Designing an antibody Fv against ThiS

The site on ThiS, a thiamine biosynthesis protein from Bacillaceae, posed a problem of mixed chemistry. Its strands and loops set hydrophobic side chains beside acidic and basic ones, so a binder had to cover greasy patches without stranding the neighboring charges. All structures and binding effects described here were predicted by computation, and none was measured in a laboratory.

Target sequence: MKLKINGDVVQVPDALKSVKELLEHLKLNDQIIIAEVNEEIIQNEKQNNTQIKENDKIELVRFVGGG

Starting Fv: VH: EVQLVESGGGLVQPGGSLRLSCAASGFKLYGKFIHWVRQAPGKGLEWVGWIYASRGFTDYADSVKGRFTISADTSKNTAYLQMNSLRAEDTAVYYCARRRDNKMYWGQGTLVTVSS VL: DIQMTQSPSSLSASVGDRVTITCRASQDVLHFLAWYQQKPGKAPKLLIYSGDSLGSGVPSRFSGSGSGTDFTLTISSLQPEDFATYYCQQVLLMDMTFGQGTKVEIK

Computed backbone of the complex, before any changes:
Amino acid sequence: MKLKINGDVVQVPDALKSVKELLEHLKLNDQIIIAEVNEEIIQNEKQNNTQIKENDKIELVRFVGGG
Amino acid sequence: EVQLVESGGGLVQPGGSLRLSCAASGFKLYGKFIHWVRQAPGKGLEWVGWIYASRGFTDYADSVKGRFTISADTSKNTAYLQMNSLRAEDTAVYYCARRRDNKMYWGQGTLVTVSS
Amino acid sequence: DIQMTQSPSSLSASVGDRVTITCRASQDVLHFLAWYQQKPGKAPKLLIYSGDSLGSGVPSRFSGSGSGTDFTLTISSLQPEDFATYYCQQVLLMDMTFGQGTKVEIK
């Protein structure tokens, strides 16, 4: 499927179903990542249950907290 | 067309304060990320920080954390960089920037000089 | 942070030379890499986005390659207007980080 991630159009596997699976695909699962999907901020605990689909607009931000 | 215009740069003494503005047009700032990037004379590009202009979430480079604050007024479609406790090392051209549709939109930059 | 390391820091070249600049990311950034050209007194100009795609109005002598952690900017035949400083930037995360720059000078 095709996604817009941080302003770039990218091809990702169609098997990816959730924001959490997307973060694992991007090798970001060991970091605190704030995700926005279609202009809506996704709370960290909701990332596993938030679906992704063709042409979703996603912004990814590393939150390093305090530092 | 997307445009960003920085303003508010100038000469300031060490320890002083200055507020920069980034006026956006061609898109609504609400719900968007805006970045500040600086370049000291003869040096490379340095990331300063970003704001998510609806929720006010921010993050900063270690070099400015605690001294700089990014804010936004979405009713004026404008982002701000408040710089406090300025040091000579903060002398740079300051840009605001937005990434959209495989493009990076930069303003023209505004020069901040910190000198006694 | 995703650290970006460019090599070389500077180089001297003649008109017509093939120039190669490398950029290494501290972690996999897939194809989320941009290249910029900057001339003195001007804002950076986008050359390459998504690792290998030419920006609008960019001459075809510029090319980008690589993915993951290792990326290359190539100028196939250097022109007088190409003497500038070049930066890579990771765009995988919103806290976009830049390489330190590569200055290309006239020999």

HC and LC mark the binder's heavy and light chains, each numbered sequentially, and residues without either label belong to the target. Each round was compared with the incumbent, the best design up to that point.

Round 1 tried HC F33Y, and the modelled interaction got weaker. The phenylalanine, in CDR-H1, had rested against target E59 and V61. The tyrosine variant could not be placed on the target reliably, so no contacts were available to explain the loss, and it was dropped.

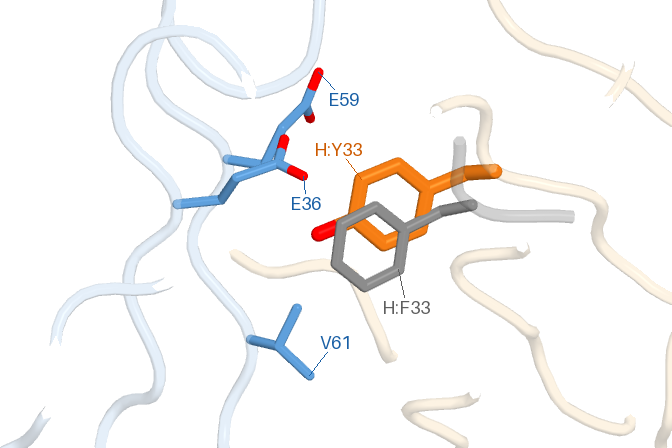
HC F33Y laid onto the earlier design's pose near target E36, E59 and V61, with the old side chain gray, the new one orange and target residues blue. Here and below, any dashes link polar atoms that lie close in one sampled model; the text counts only contacts that most of the models share.

In round 2, LC F32L made the modelled interaction much stronger. This CDR-L1 position went from contacting target I5 and V10 to contacting D8 and V10. Across the interface, HC W50 reached I34 and HC D59 engaged F63 and the G65 backbone, although HC K32 lost its salt bridge to E39. The smaller leucine may have let the whole Fv settle differently. This design became the incumbent.

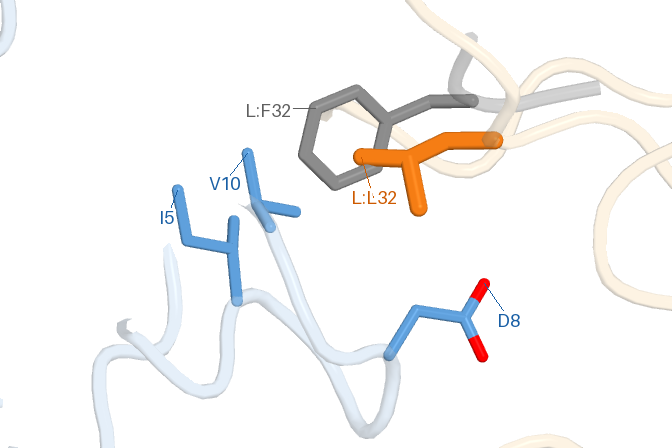
LC F32L with target I5, D8 and V10.

LC D95N, in round 3, was computed to be unfavorable. The CDR-L3 aspartate had formed a salt bridge with target R62, whereas the neutral amide lay against V61 and R62 and hydrogen-bonded to the R62 backbone. HC D59 also lost its hold on F63 through G65. The new contacts apparently did not repay these losses, and the aspartate stayed.

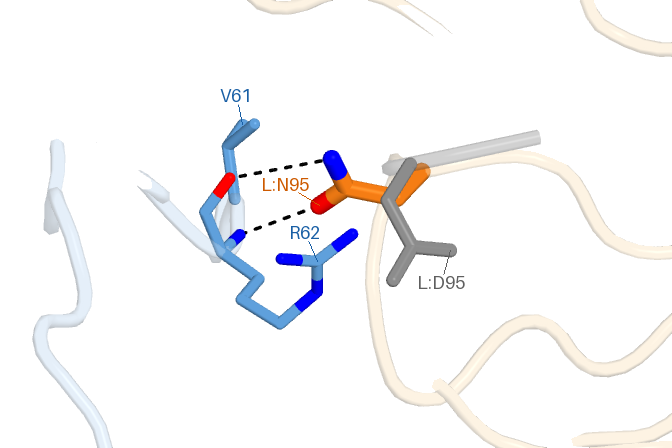
LC D95N with target V61 and R62.

Round 4 brought LC V91L and a weaker modelled interaction. The backbone of this CDR-L3 valine had hydrogen-bonded to target N6, which the leucine only grazed, and the salt bridge from HC R99 to D8 disappeared. The longer side chain may have disturbed the loop's seating, and it was not kept.

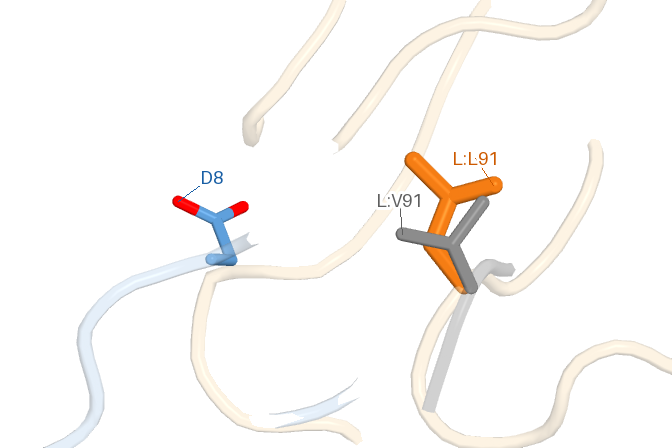
LC V91L with target D8.

With HC T58A in round 5, the modelled interaction was essentially unchanged. Threonine and alanine at this CDR-H2 position both made only marginal contact with target F63, so little seemed to depend on the side chain. The incumbent stood.

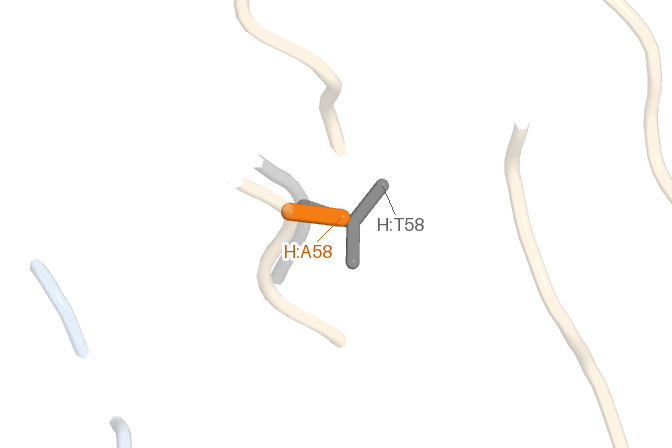
HC T58A, with no target residue close enough to be drawn.

Round 6 introduced HC N102K, which was computed to be favorable. The CDR-H3 asparagine had scarcely reached target G7 and D8 in the incumbent, while the lysine lay against both. Its length, and a positive charge near the acidic D8, probably suited this spot. The substitution was carried forward.

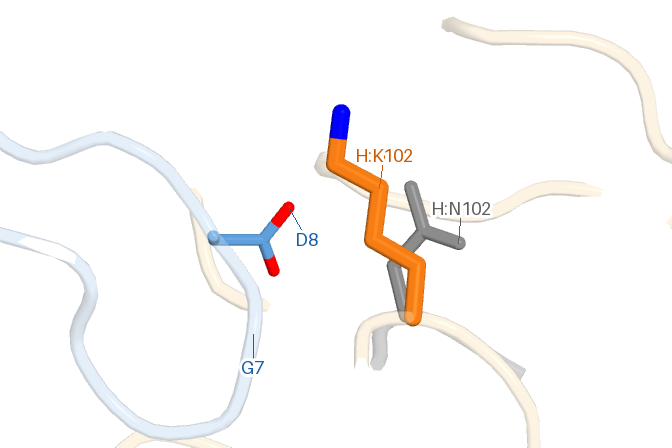
HC N102K with target G7 and D8.

HC F33Y was tried on the new incumbent in round 7, and the modelled interaction became much weaker. The phenylalanine now sat against target I41 and V61, but the tyrosine variant again had no dependable binding position and was discarded. A hydroxyl may have been awkward to accommodate beside this hydrophobic patch.

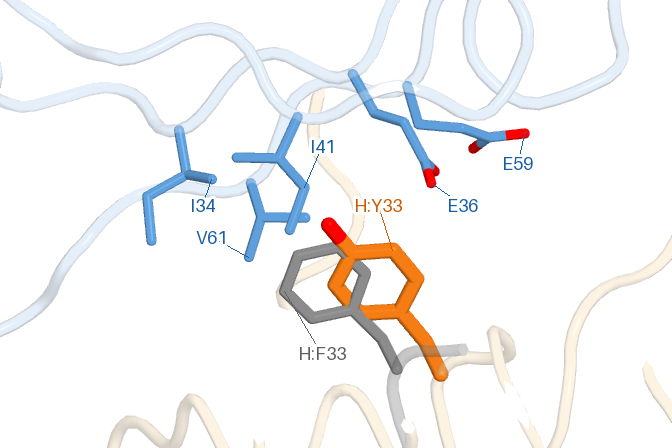
HC F33Y with target I34, E36, I41, E59 and V61.

Round 8 combined HC F33W + LC L30Y, and the modelled interaction strengthened. The tryptophan kept target I41 and V61, added I34 and hydrogen-bonded to E36. In CDR-L1, the tyrosine kept the leucine's contact with V10, added L26 and hydrogen-bonded to H25. LC H31 gained a hydrogen bond to D8, while HC R99 lost its salt bridge there. Each new ring offered both a broad surface and a polar group, but their separate contributions could not be told apart. Both entered the incumbent.

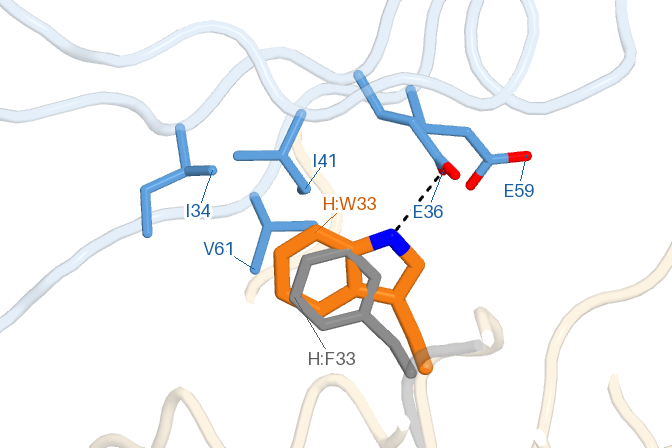
HC F33W with target I34, E36, I41, E59 and V61.

In round 9, LC D95N weakened the modelled interaction. The aspartate had only brushed target R62 in this incumbent, and the asparagine made closer contact and bonded to its backbone. However, HC W50 lost its own hydrogen bond to that backbone, and LC L93 lost I33. The amide may have disrupted its neighbors, and it was rejected.

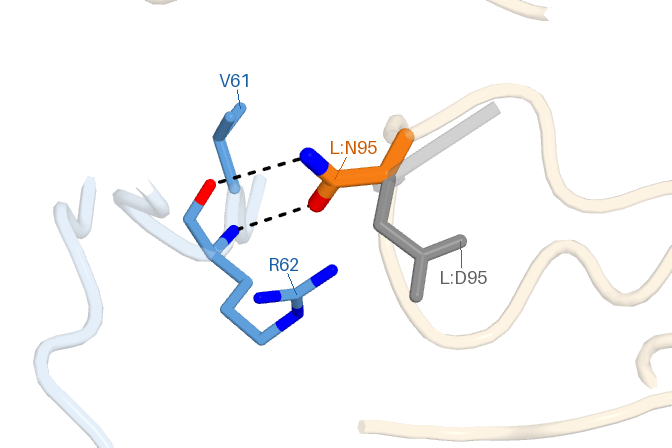
LC D95N with target V61 and R62.

The substitution in round 10, HC Y52R, was computed to be favorable. The CDR-H2 tyrosine had hydrogen-bonded to target E36 and leaned on I41. Arginine preserved the I41 contact, formed a salt bridge with E36 and added a hydrogen bond to the E39 backbone. Pairing charges on this acidic edge probably outweighed the loss of a salt bridge between HC K102 and D8. The arginine was retained.

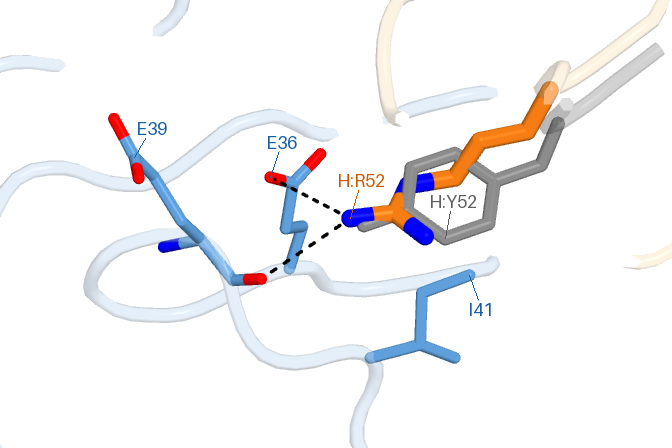
HC Y52R with target E36, E39 and I41.

A much weaker modelled interaction followed HC W33Y in round 11. Tyrosine still hydrogen-bonded to target E36 and touched V61, but it gave up I34 and I41, and HC W50 lost F63 and the R62 backbone. The bond to E36 was thus not enough, and coverage of the hydrophobic patch appeared to matter more. Tryptophan remained.

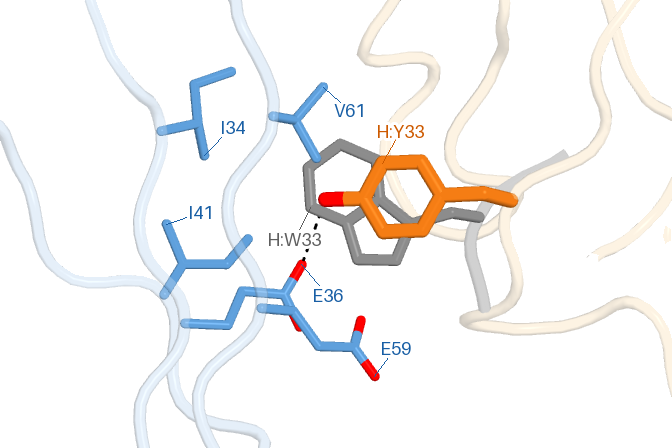
HC W33Y with target I34, E36, I41, E59 and V61.

Round 12 returned to LC D95N, which was computed to be strongly unfavorable. The aspartate had lain against target R62, and the asparagine added V61 and the R62 backbone bond. As in round 9, HC W50 lost that backbone and LC L93 lost I33, and LC H31 also lost D8. Together, the attempts suggested that a negative charge near R62 was useful even without a direct salt bridge. The incumbent was kept.

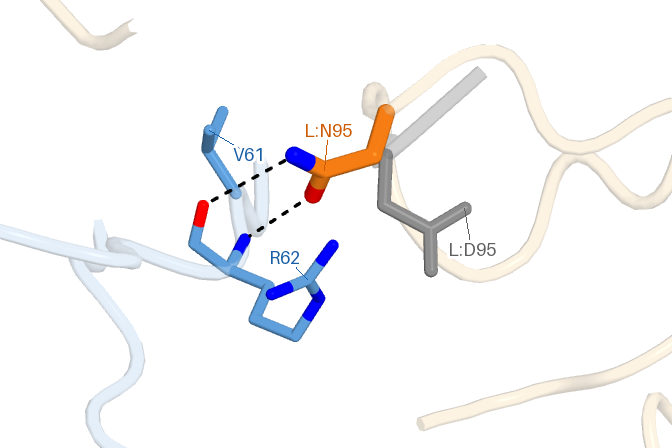
LC D95N with target V61 and R62.

For LC V91T, in round 13, the modelled interaction got weaker. The backbone hydrogen bond to target N6 survived, but LC L93 lost V61 and R62, and HC W33 lost I34. Since both a larger residue and a polar one of similar size had fared worse, the valine may have served to support the loop's shape. It was left in place.

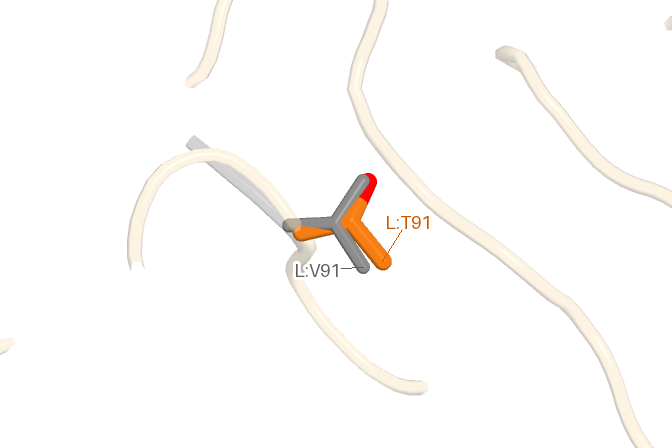
LC V91T, with no target residue close enough to be drawn.

HC K102S was computed to be strongly unfavorable in round 14 and was not adopted. Serine replaced the lysine's packing against target D8 with hydrogen bonds to D8 and the G7 backbone. Meanwhile, LC H31 lost D8, and LC L93 lost V61 and R62. As with the earlier asparagine, a shorter, neutral side chain seemed a poor match for this position.

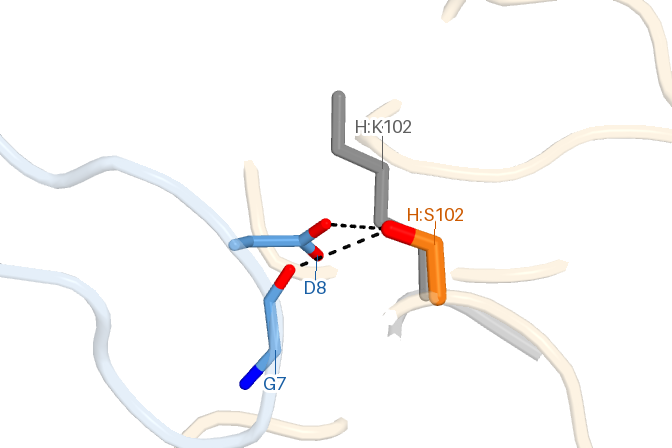
HC K102S with target G7 and D8.

Round 15 tested LC L93F, and the modelled interaction got much weaker. The CDR-L3 leucine had nestled among target I33, L60, V61 and R62, while the phenylalanine variant yielded no trustworthy complex. A rigid ring may have been too bulky there, though no contacts could confirm this. The leucine stayed.

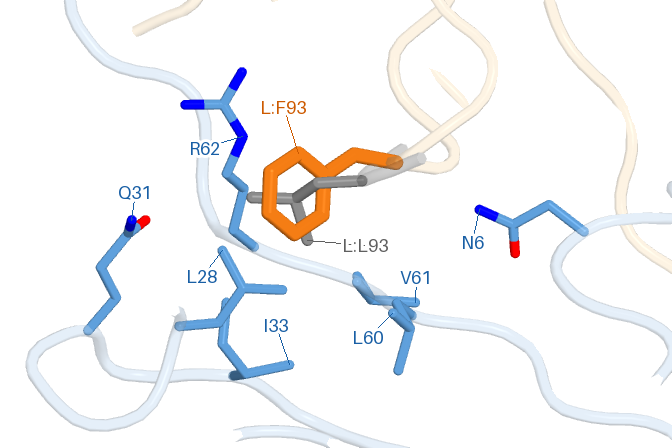
LC L93F with target N6, L28, Q31, I33, L60, V61 and R62.

The best design overall was the incumbent from round 10, carrying HC F33W + HC Y52R + HC N102K + LC L30Y + LC F32L. Its modelled interaction was much stronger than that of the starting Fv, and its interface was predicted with confidence.

Final Fv: VH: EVQLVESGGGLVQPGGSLRLSCAASGFKLYGKWIHWVRQAPGKGLEWVGWIRASRGFTDYADSVKGRFTISADTSKNTAYLQMNSLRAEDTAVYYCARRRDKKMYWGQGTLVTVSS VL: DIQMTQSPSSLSASVGDRVTITCRASQDVYHLLAWYQQKPGKAPKLLIYSGDSLGSGVPSRFSGSGSGTDFTLTISSLQPEDFATYYCQQVLLMDMTFGQGTKVEIK

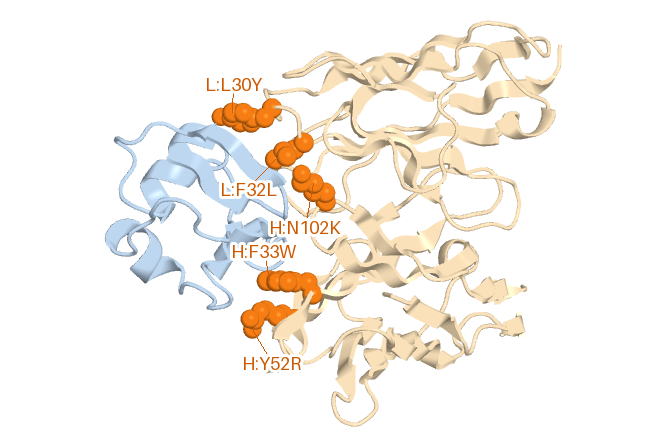
The final complex, with the target pale blue, the binder pale orange and side chains that differ from the start shown as orange spheres.

The predictions favored a binder that covered the target's hydrophobic patches and met the charges at their edges. On the heavy chain, this meant a broad ring at HC 33 over I34, I41 and V61, with HC W50 and HC F57 alongside, arginine at HC 52 for E36, and lysine at HC 102 beside D8. On the light chain, it meant leucine at LC 32 against V10, valine at LC 91, leucine at LC 93 against I33 and L60 through R62, and aspartate at LC 95 near R62. Tyrosine at LC 30, by H25 and L26, was supported only in combination with HC W33. The predictions disfavored tyrosine at HC 33, aromatic rings at LC 32 and LC 93, added bulk or polarity at LC 91, and giving up the charge at LC 95 or HC 102, even in exchange for new hydrogen bonds.